# Mutating a nanobody against an ArnR1-like winged helix-turn-helix protein

The target is an ArnR1-like winged helix-turn-helix domain-containing protein from Thermoprotei, possibly just one domain of it.

Target sequence: MKKRSRARIVYDILNHLAFRGSTTITGVSYIARMPYDRAEELVMDLEKRGLVRITKTESGRIVSITDKGLKALEDLEKAIKILEKLGLDTT

Starting nanobody, numbered sequentially rather than by an antibody scheme: QVQLQESGGGSVQAGGSLKLSCAASGRTSSILRMGWFRQAPGQDREFVATIFRSGIANYADSVKGRFTISRDNAKNTGYLQMNSLKPEDTAVYYCAALARRPGSGFDLVAYWGQGTQVTVSS

A model of the two together, with the target as the first chain:
Amino acid sequence: MKKRSRARIVYDILNHLAFRGSTTITGVSYIARMPYDRAEELVMDLEKRGLVRITKTESGRIVSITDKGLKALEDLEKAIKILEKLGLDTT
Amino acid sequence: QVQLQESGGGSVQAGGSLKLSCAASGRTSSILRMGWFRQAPGQDREFVATIFRSGIANYADSVKGRFTISRDNAKNTGYLQMNSLKPEDTAVYYCAALARRPGSGFDLVAYWGQGTQVTVSS
Repeated sequence: MKKRSRARIVYDILNHLAFRGSTTITGVSYIARMPYDRAEELVMDLEKRGLVRITKTESGRIVSITDKGLKALEDLEKAIKILEKLGLDTT
Repeated sequence: QVQLQESGGGSVQAGGSLKLSCAASGRTSSILRMGWFRQAPGQDREFVATIFRSGIANYADSVKGRFTISRDNAKNTGYLQMNSLKPEDTAVYYCAALARRPGSGFDLVAYWGQGTQVTVSS
């Protein structure tokens, strides 16, 4: 089975957050198709880079996109369109 | 803080076209990205298309080549041109806007319209 690139996984997470709203770390694990512990590591890395924010609520930890994350998403969409025009793999 | 109103829905035969509009009001300068989603009976809400303020757009595979999203930043209005419509496109279409939350934070929030029905008969 072909794996998605890390860039594609990050894109999918940010794109989901941009309009579907915040999600849990469990929700990220479904989007990224990875175990909870790996999804947690990825989310913490994204927060360290300023792309998402983790907020603790009564129902658990909620992940939401930041302004910097939205800018990264826009840059990723531009890159994907360039790759598609060149006939390159965008997965 | 942001209100969205869809219009332009209706009934059309397969192969036809419709153009949806989404007028935004309120704190429209805070809108960074607009989008269209759809929901058929018994299905989850499905991504259709999005567009950034810059004009960069993205589409679901099922509509790529048939639908075109656009926006007029001066009028605070988004559009979805739907061509070559199929019965499978029948759904309630929702406009969405991603905007900065007012107040002290960096938070983003999505606003949704009430939806407009699109029906494509074979």

Nothing here has been measured: all structures and effects on binding are a model's predictions.

## Step 1: R to Y at 33, A to P at 110

With R to Y at position 33 and A to P at position 110, one would expect the nanobody to bind more tightly than the starting design.

In CDR1, R33 hydrogen-bonds to target N15, touches F19 and forms a salt bridge with E77. Y33 instead lies against the target's A18, F19 and L70, a nonpolar patch that plausibly suits a ring. In CDR3, P110 grazes target F19, D107 gains a salt bridge to target R53, and F106 bonds backbone to backbone with target D67. Either mutation could be responsible. This variant becomes the parent, the best design so far, on which new mutations are made.

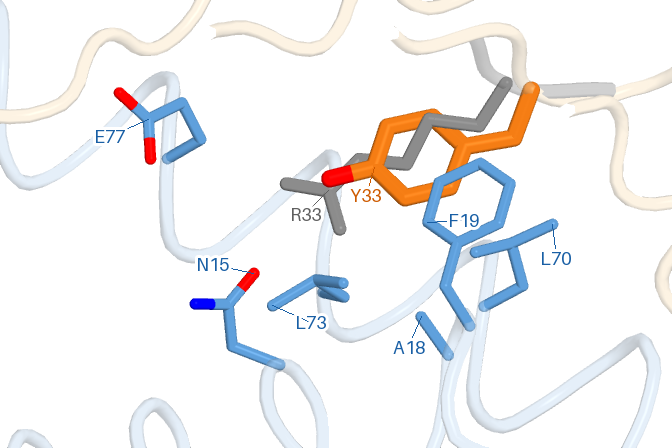
R to Y at position 33, with the old side chain gray, the new one orange and target residues including N15, F19, L70 and E77 blue. Each close-up shows one of several predicted models, with close polar atoms joined by dashes; some don't hold up in repeat predictions, and the text doesn't count them.

## Step 2: F to L at 52, F to Y at 106

By the model's reckoning, F to L at position 52 with F to Y at position 106 makes a far weaker binder than the parent.

The parent's F52, in CDR2, rests on target L70, L73 and E74, while its F106 meets target T66 and D67. The variant cannot be placed reliably, so it is only an inference that leucine covers this stretch of helix less well.

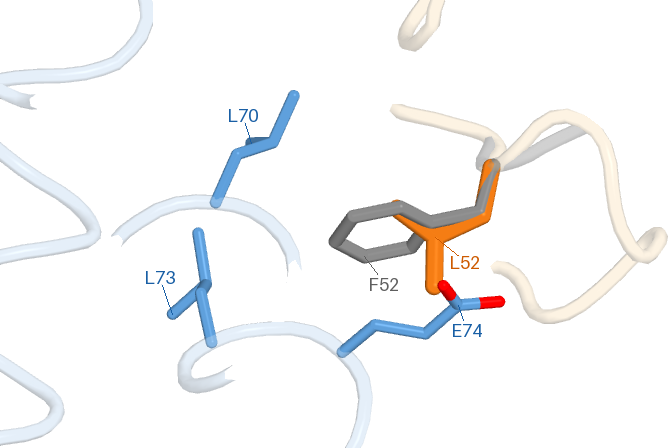
F to L at position 52, overlaid on the parent's pose beside target L70, L73 and E74.

## Step 3: Y to N at 33, L to F at 108

In predicted binding, Y to N at position 33 plus L to F at position 108 leaves the nanobody far inferior to the parent.

No dependable pose emerges. Small, polar asparagine probably cannot replace the ring against target F19 and L70, and phenylalanine may crowd the spot where binder L108 meets target T66, D67 and L70.

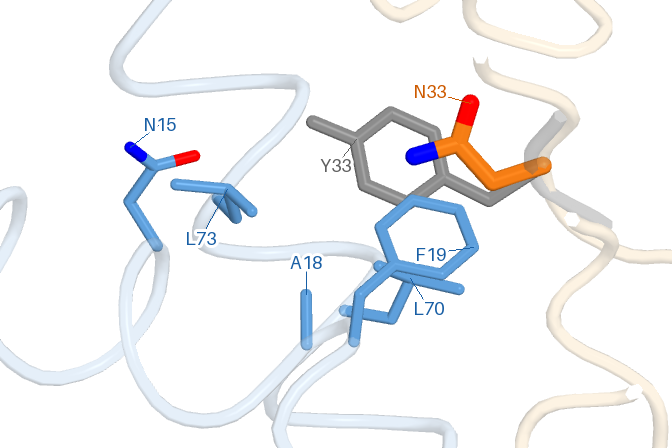
Y to N at position 33, overlaid on the parent's pose near target A18, F19 and L70.

## Step 4: L to R at 32, N to I at 58, L to V at 98

The model says that L to R at position 32, N to I at position 58 and L to V at position 98 together strengthen the interface.

In CDR1, R32 keeps leucine's contact with target L70 and adds a salt bridge to D67. In CDR2, I58 gives up a hydrogen bond to target Y11, stays against E77 and reaches the nonpolar F19 and L73. In CDR3, V98 loses leucine's steady contact with target A18, F19 and L70. The new charge pair and packing may outweigh that loss. All three mutations are carried forward.

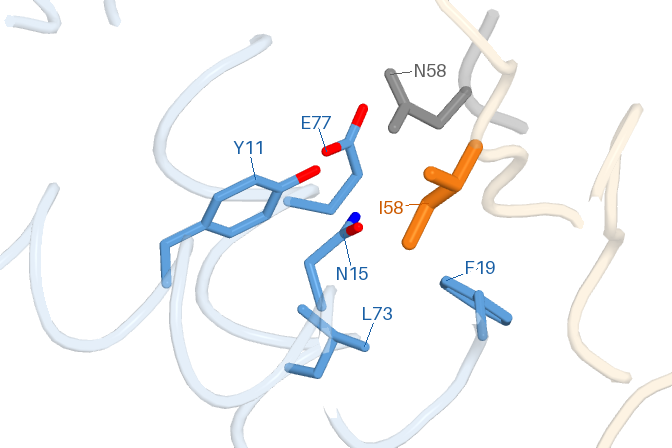
N to I at position 58, with target Y11, F19, L73 and E77.

## Step 5: R to L at 32, Y to R at 33, I to N at 58

Following R to L at position 32, Y to R at position 33 and I to N at position 58, the nanobody is predicted to bind far more weakly.

These reversions shift the pose and restore polar bonds to target Y11, N15 and E77. They cost the salt bridge from position 32 to target D67, along with nonpolar packing from 33 and 58. The recovered bonds seem to be poor compensation, and the parent stays.

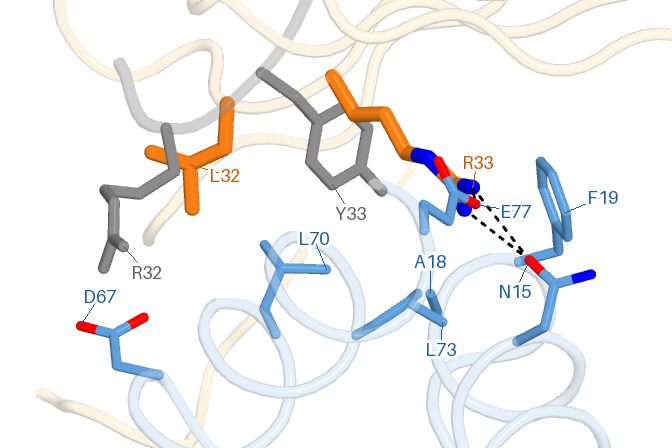
Y to R at position 33 and R to L at position 32, with target N15, F19, D67, L70 and E77.

## Step 6: I to R at 56, A to Q at 57

With I to R at position 56 and A to Q at position 57 present, the binder's hold is expected to loosen sharply.

In the parent's CDR2, I56 lies along target E74, E77 and K78, and the A57 backbone bonds to target K81. Arginine might seem a match for the glutamates, but lysines are close by too. Without a trustworthy pose, the cause remains open.

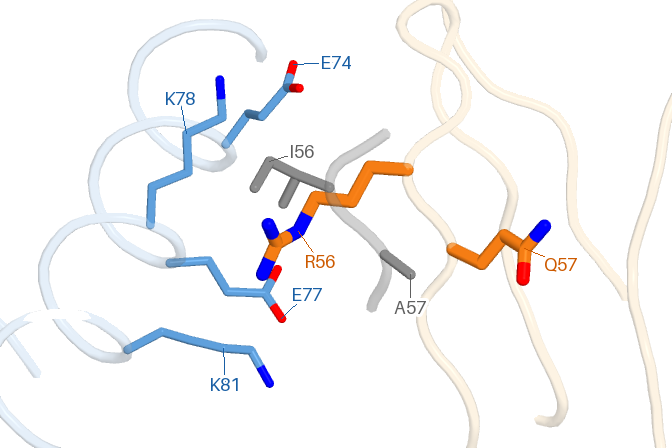
I to R at position 56 and A to Q at position 57, with target E74, E77, K78 and K81.

## Step 7: S to R at 54, I to Y at 56, L to Y at 108

One would expect S to R at position 54, I to Y at position 56 and L to Y at position 108 to give much weaker binding than the parent's.

Each enlarges a side chain already touching the target, including S54, which hydrogen-bonds to target E74. Crowding is plausible, though the model finds no convincing arrangement to confirm it.

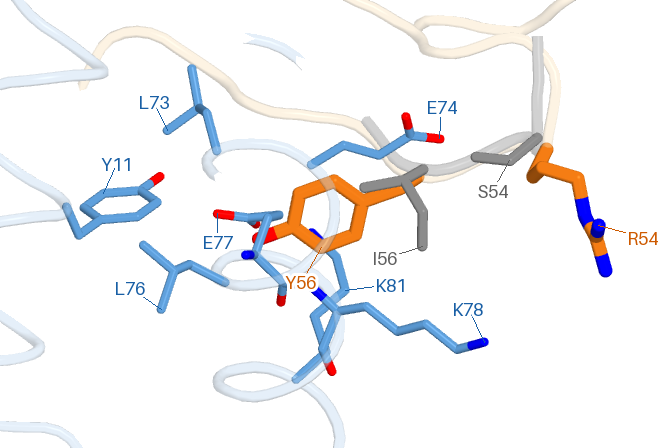
I to Y at position 56 and S to R at position 54, overlaid on the parent's pose near target E74, E77 and K78.

## Step 8: F to Y at 52, L to P at 108

As the model reckons it, F to Y at position 52 with L to P at position 108 yields a much weaker binder.

Tyrosine adds a hydroxyl to a ring lying against target L70 and E74, where it may lack a partner. Proline shortens the side chain facing target T66, D67 and L70 and constrains CDR3. The pose is too uncertain to separate these effects.

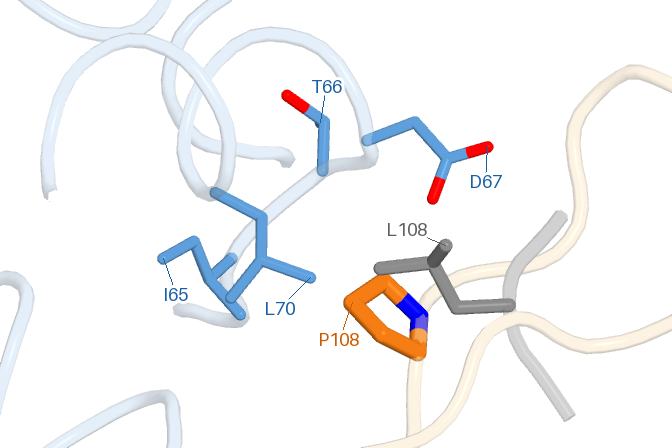
L to P at position 108, with target I65, T66, D67 and L70.

## Step 9: I to N at 58, L to S at 108

For binding, I to N at position 58 plus L to S at position 108 is predicted to be far inferior to the parent.

N58 regains its hydrogen bond to target Y11 but leaves F19 and L73, and S108 retains only target L70. The pose shifts: binder Y33 and F52 come off that leucine, although Y33 picks up target N15, A18 and L73. Small polar residues appear to anchor these positions less well than hydrophobic ones.

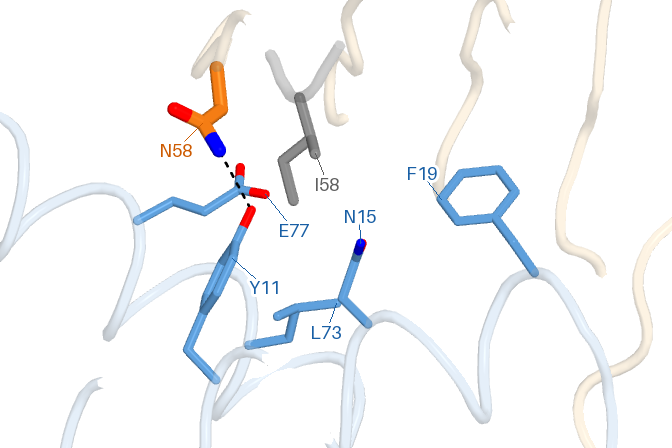
I to N at position 58, with target Y11, F19, L73 and E77.

## Step 10: I to H at 56, I to L at 58

According to the model, I to H at position 56 with I to L at position 58 greatly weakens the interface.

The parent's isoleucines cover target F19, L73, E74, E77 and K78. Histidine is more polar, and leucine branches farther from the backbone, so shape may matter as well as greasiness. There is no reliable pose to check this against.

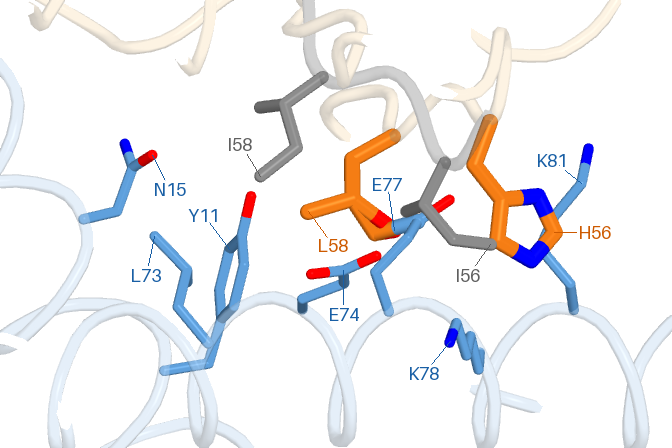
I to L at position 58 and I to H at position 56, with target Y11, L73, E74, E77 and K78.

## Step 11: T to V at 50, S to K at 54, R to N at 100

After T to V at position 50, S to K at position 54 and R to N at position 100, computed binding is far weaker.

In the parent, T50 touches target F19, S54 bonds to target E74 and R100 leans on target D67. The variant has no clear placement. Lysine may be too long for serine's spot, and N100 removes a positive charge beside an acid.

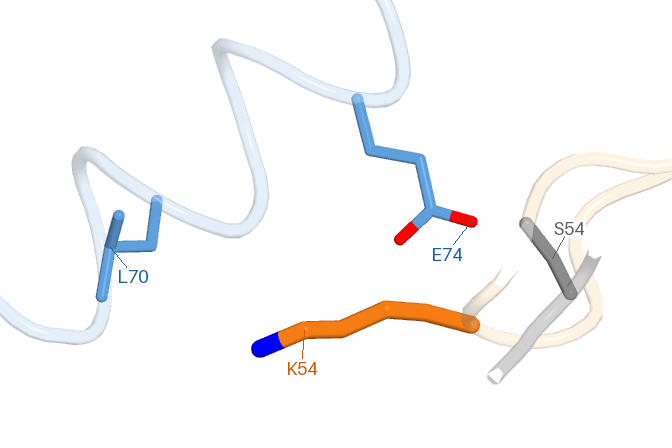
S to K at position 54, with target L70 and E74.

## Step 12: F to K at 52, I to D at 58

Given F to K at position 52 and I to D at position 58, the binder's grip is predicted to slacken greatly.

Both put charges where the parent has hydrophobic side chains against target F19, L70 and L73, and D58 may also repel target E77. That reading rests on the parent, since the variant's pose is unresolved.

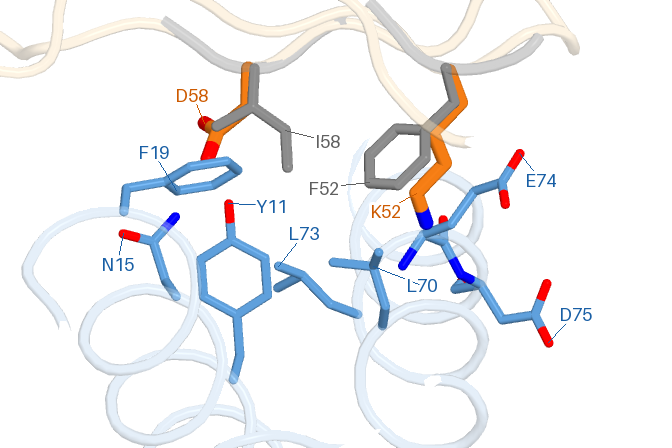
I to D at position 58 and F to K at position 52, overlaid on the parent's pose near target F19, L70, L73 and E74.

## Step 13: R to L at 32, G to D at 105

One would expect R to L at position 32 with G to D at position 105 to make binding much weaker.

The model cannot settle on a pose, but charge offers an explanation. Target D67 loses its salt bridge to binder R32, while the CDR3 glycine that brushes it becomes another acid.

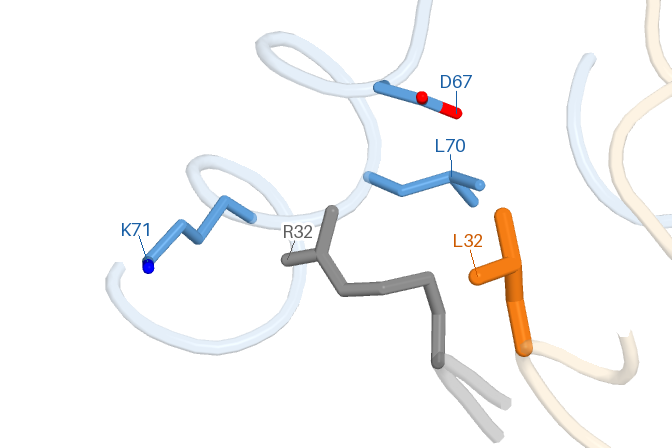
R to L at position 32, with target D67, L70 and K71.

## Step 14: R to W at 100, L to A at 108

By the model's estimate, R to W at position 100 with L to A at position 108 makes a far weaker binder.

Both original residues touch target D67. Tryptophan replaces a complementary charge with bulk, and alanine is probably too short to cover target T66 and L70. The variant's own contacts are uncertain.

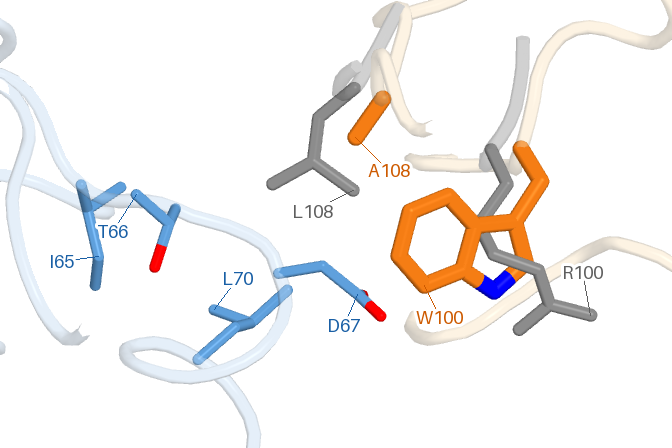
L to A at position 108 and R to W at position 100, overlaid on the parent's pose near target T66, D67 and L70.

## Step 15: I to V at 56, A to T at 57

In modelled binding, I to V at position 56 plus A to T at position 57 makes the nanobody superior to the parent.

V56 keeps isoleucine's branched shape and its contacts with target E74, E77 and K78. T57 preserves the backbone hydrogen bond to target K81 and adds a side-chain bond to the same lysine. That is a plausible source of the gain, though it is not tested alone. Both mutations join the parent.

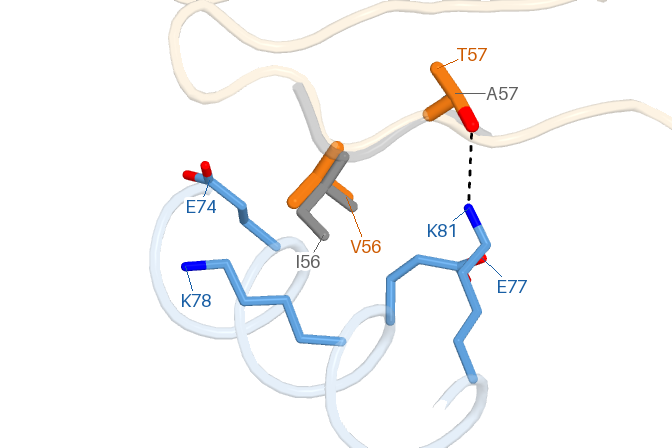
I to V at position 56 and A to T at position 57, with target E74, E77, K78 and K81.

## Step 16: T to N at 57, G to S at 105, L to Y at 108

The model says that T to N at position 57, G to S at position 105 and L to Y at position 108 severely weaken the interface.

No credible pose results. Asparagine may miss threonine's bond to target K81, serine may restrict the loop near target D67, and tyrosine may fit poorly against target D67 and L70.

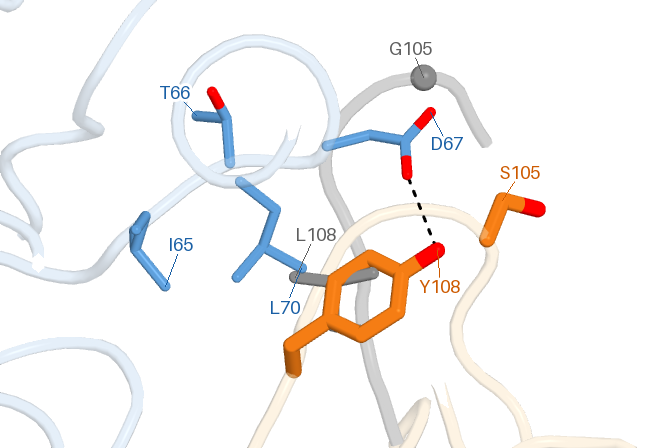
L to Y at position 108 and G to S at position 105, with target T66, D67 and L70.

## Step 17: F to Y at 106, L to P at 108

Following F to Y at position 106 and L to P at position 108, predicted binding is far weaker.

Y106, like the parent's phenylalanine, only skims the target. P108 keeps target L70 but trades D67 for I65 and T66, and binder F52 loses its contact with target L70. These modest changes do not fully explain so large a drop.

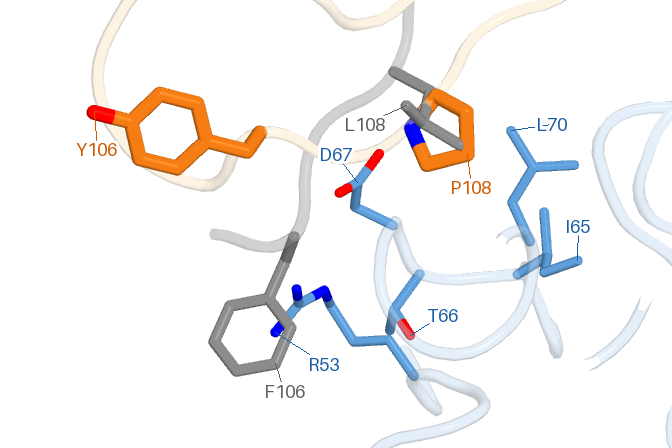
L to P at position 108 and F to Y at position 106, with target R53, I65, T66, D67 and L70.

## Step 18: D to L at 107, L to P at 108

With D to L at position 107 and L to P at position 108 in place, the binder's hold is expected to loosen.

L107 rests against target R53 and T66 but cannot keep aspartate's salt bridge to that arginine. P108 again moves toward target I65 and T66, and binder F52 again leaves target L70. Binder F106 regains its backbone bond to target D67, which may soften the loss.

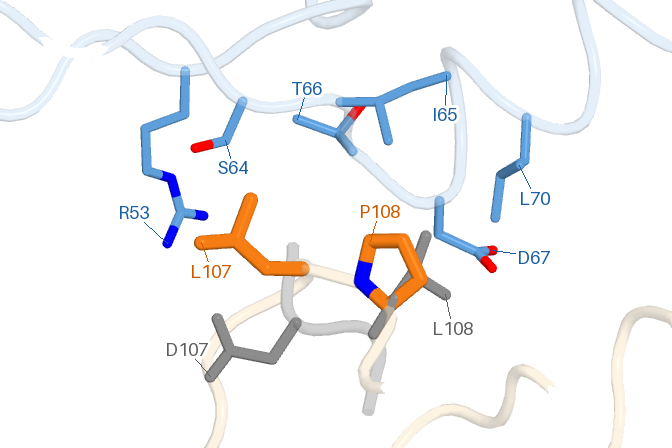
L to P at position 108 and D to L at position 107, with target R53, I65, T66, D67 and L70.

## Step 19: T to G at 50, F to Y at 106

One would expect the variant with T to G at position 50 and F to Y at position 106 to bind more tightly than the parent.

In CDR2, G50 gives up threonine's contact with target F19, perhaps making room for its neighbors: Y33 gains a hydrogen bond to target N15 and contact with L73, and framework F47 also reaches N15. Y106 bonds backbone to backbone with target D67, although binder I58 and R100 lose packing on target F19 and D67, respectively. Both mutations are kept. Y106 also appears in steps 2 and 17, which suggests that its partners or context caused those losses.

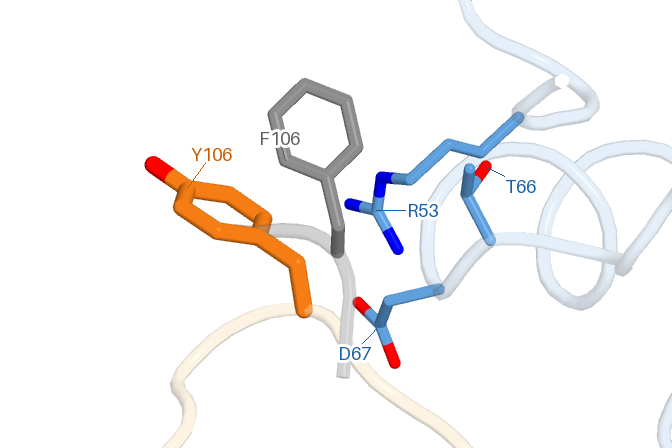
F to Y at position 106, with target R53, T66 and D67.

## The resulting design

The step 19 variant is the best overall, and is predicted to bind far better than the starting nanobody.

Final sequence: QVQLQESGGGSVQAGGSLKLSCAASGRTSSIRYMGWFRQAPGQDREFVAGIFRSGVTIYADSVKGRFTISRDNAKNTGYLQMNSLKPEDTAVYYCAAVARRPGSGYDLVPYWGQGTQVTVSS

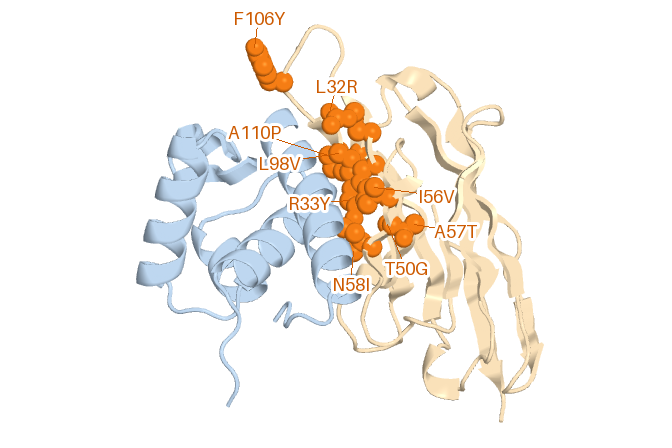
The final complex, with the target pale blue, the binder pale orange and side chains that differ from the start as orange spheres.

## What this target wants from a binder

The predictions favor a hydrophobic core over target F19, L70 and L73. The binder supplies it with tyrosine at 33, phenylalanine at 52, isoleucine at 58 and leucine at 108, while framework F37, F47 and W112 help surround target F19. Position 50 can do without a side chain.

Around that core, they favor well-matched polar partners: binder R32 and R100 and the backbone of 106 for target D67, binder D107 for target R53, binder S54 for target E74 and binder T57 for target K81. Position 56 suits a compact, branched valine or isoleucine.

Because mutations always come in groups here, rules for single positions are inferences. Still, the predictions argue against charged or small polar residues in the core, long basic ones at 54, bulky ones at 56 and a loss of positive charge near target D67. Even conservative swaps deserve caution, since every variant that replaces F52, I58 or L108 is predicted to bind more weakly.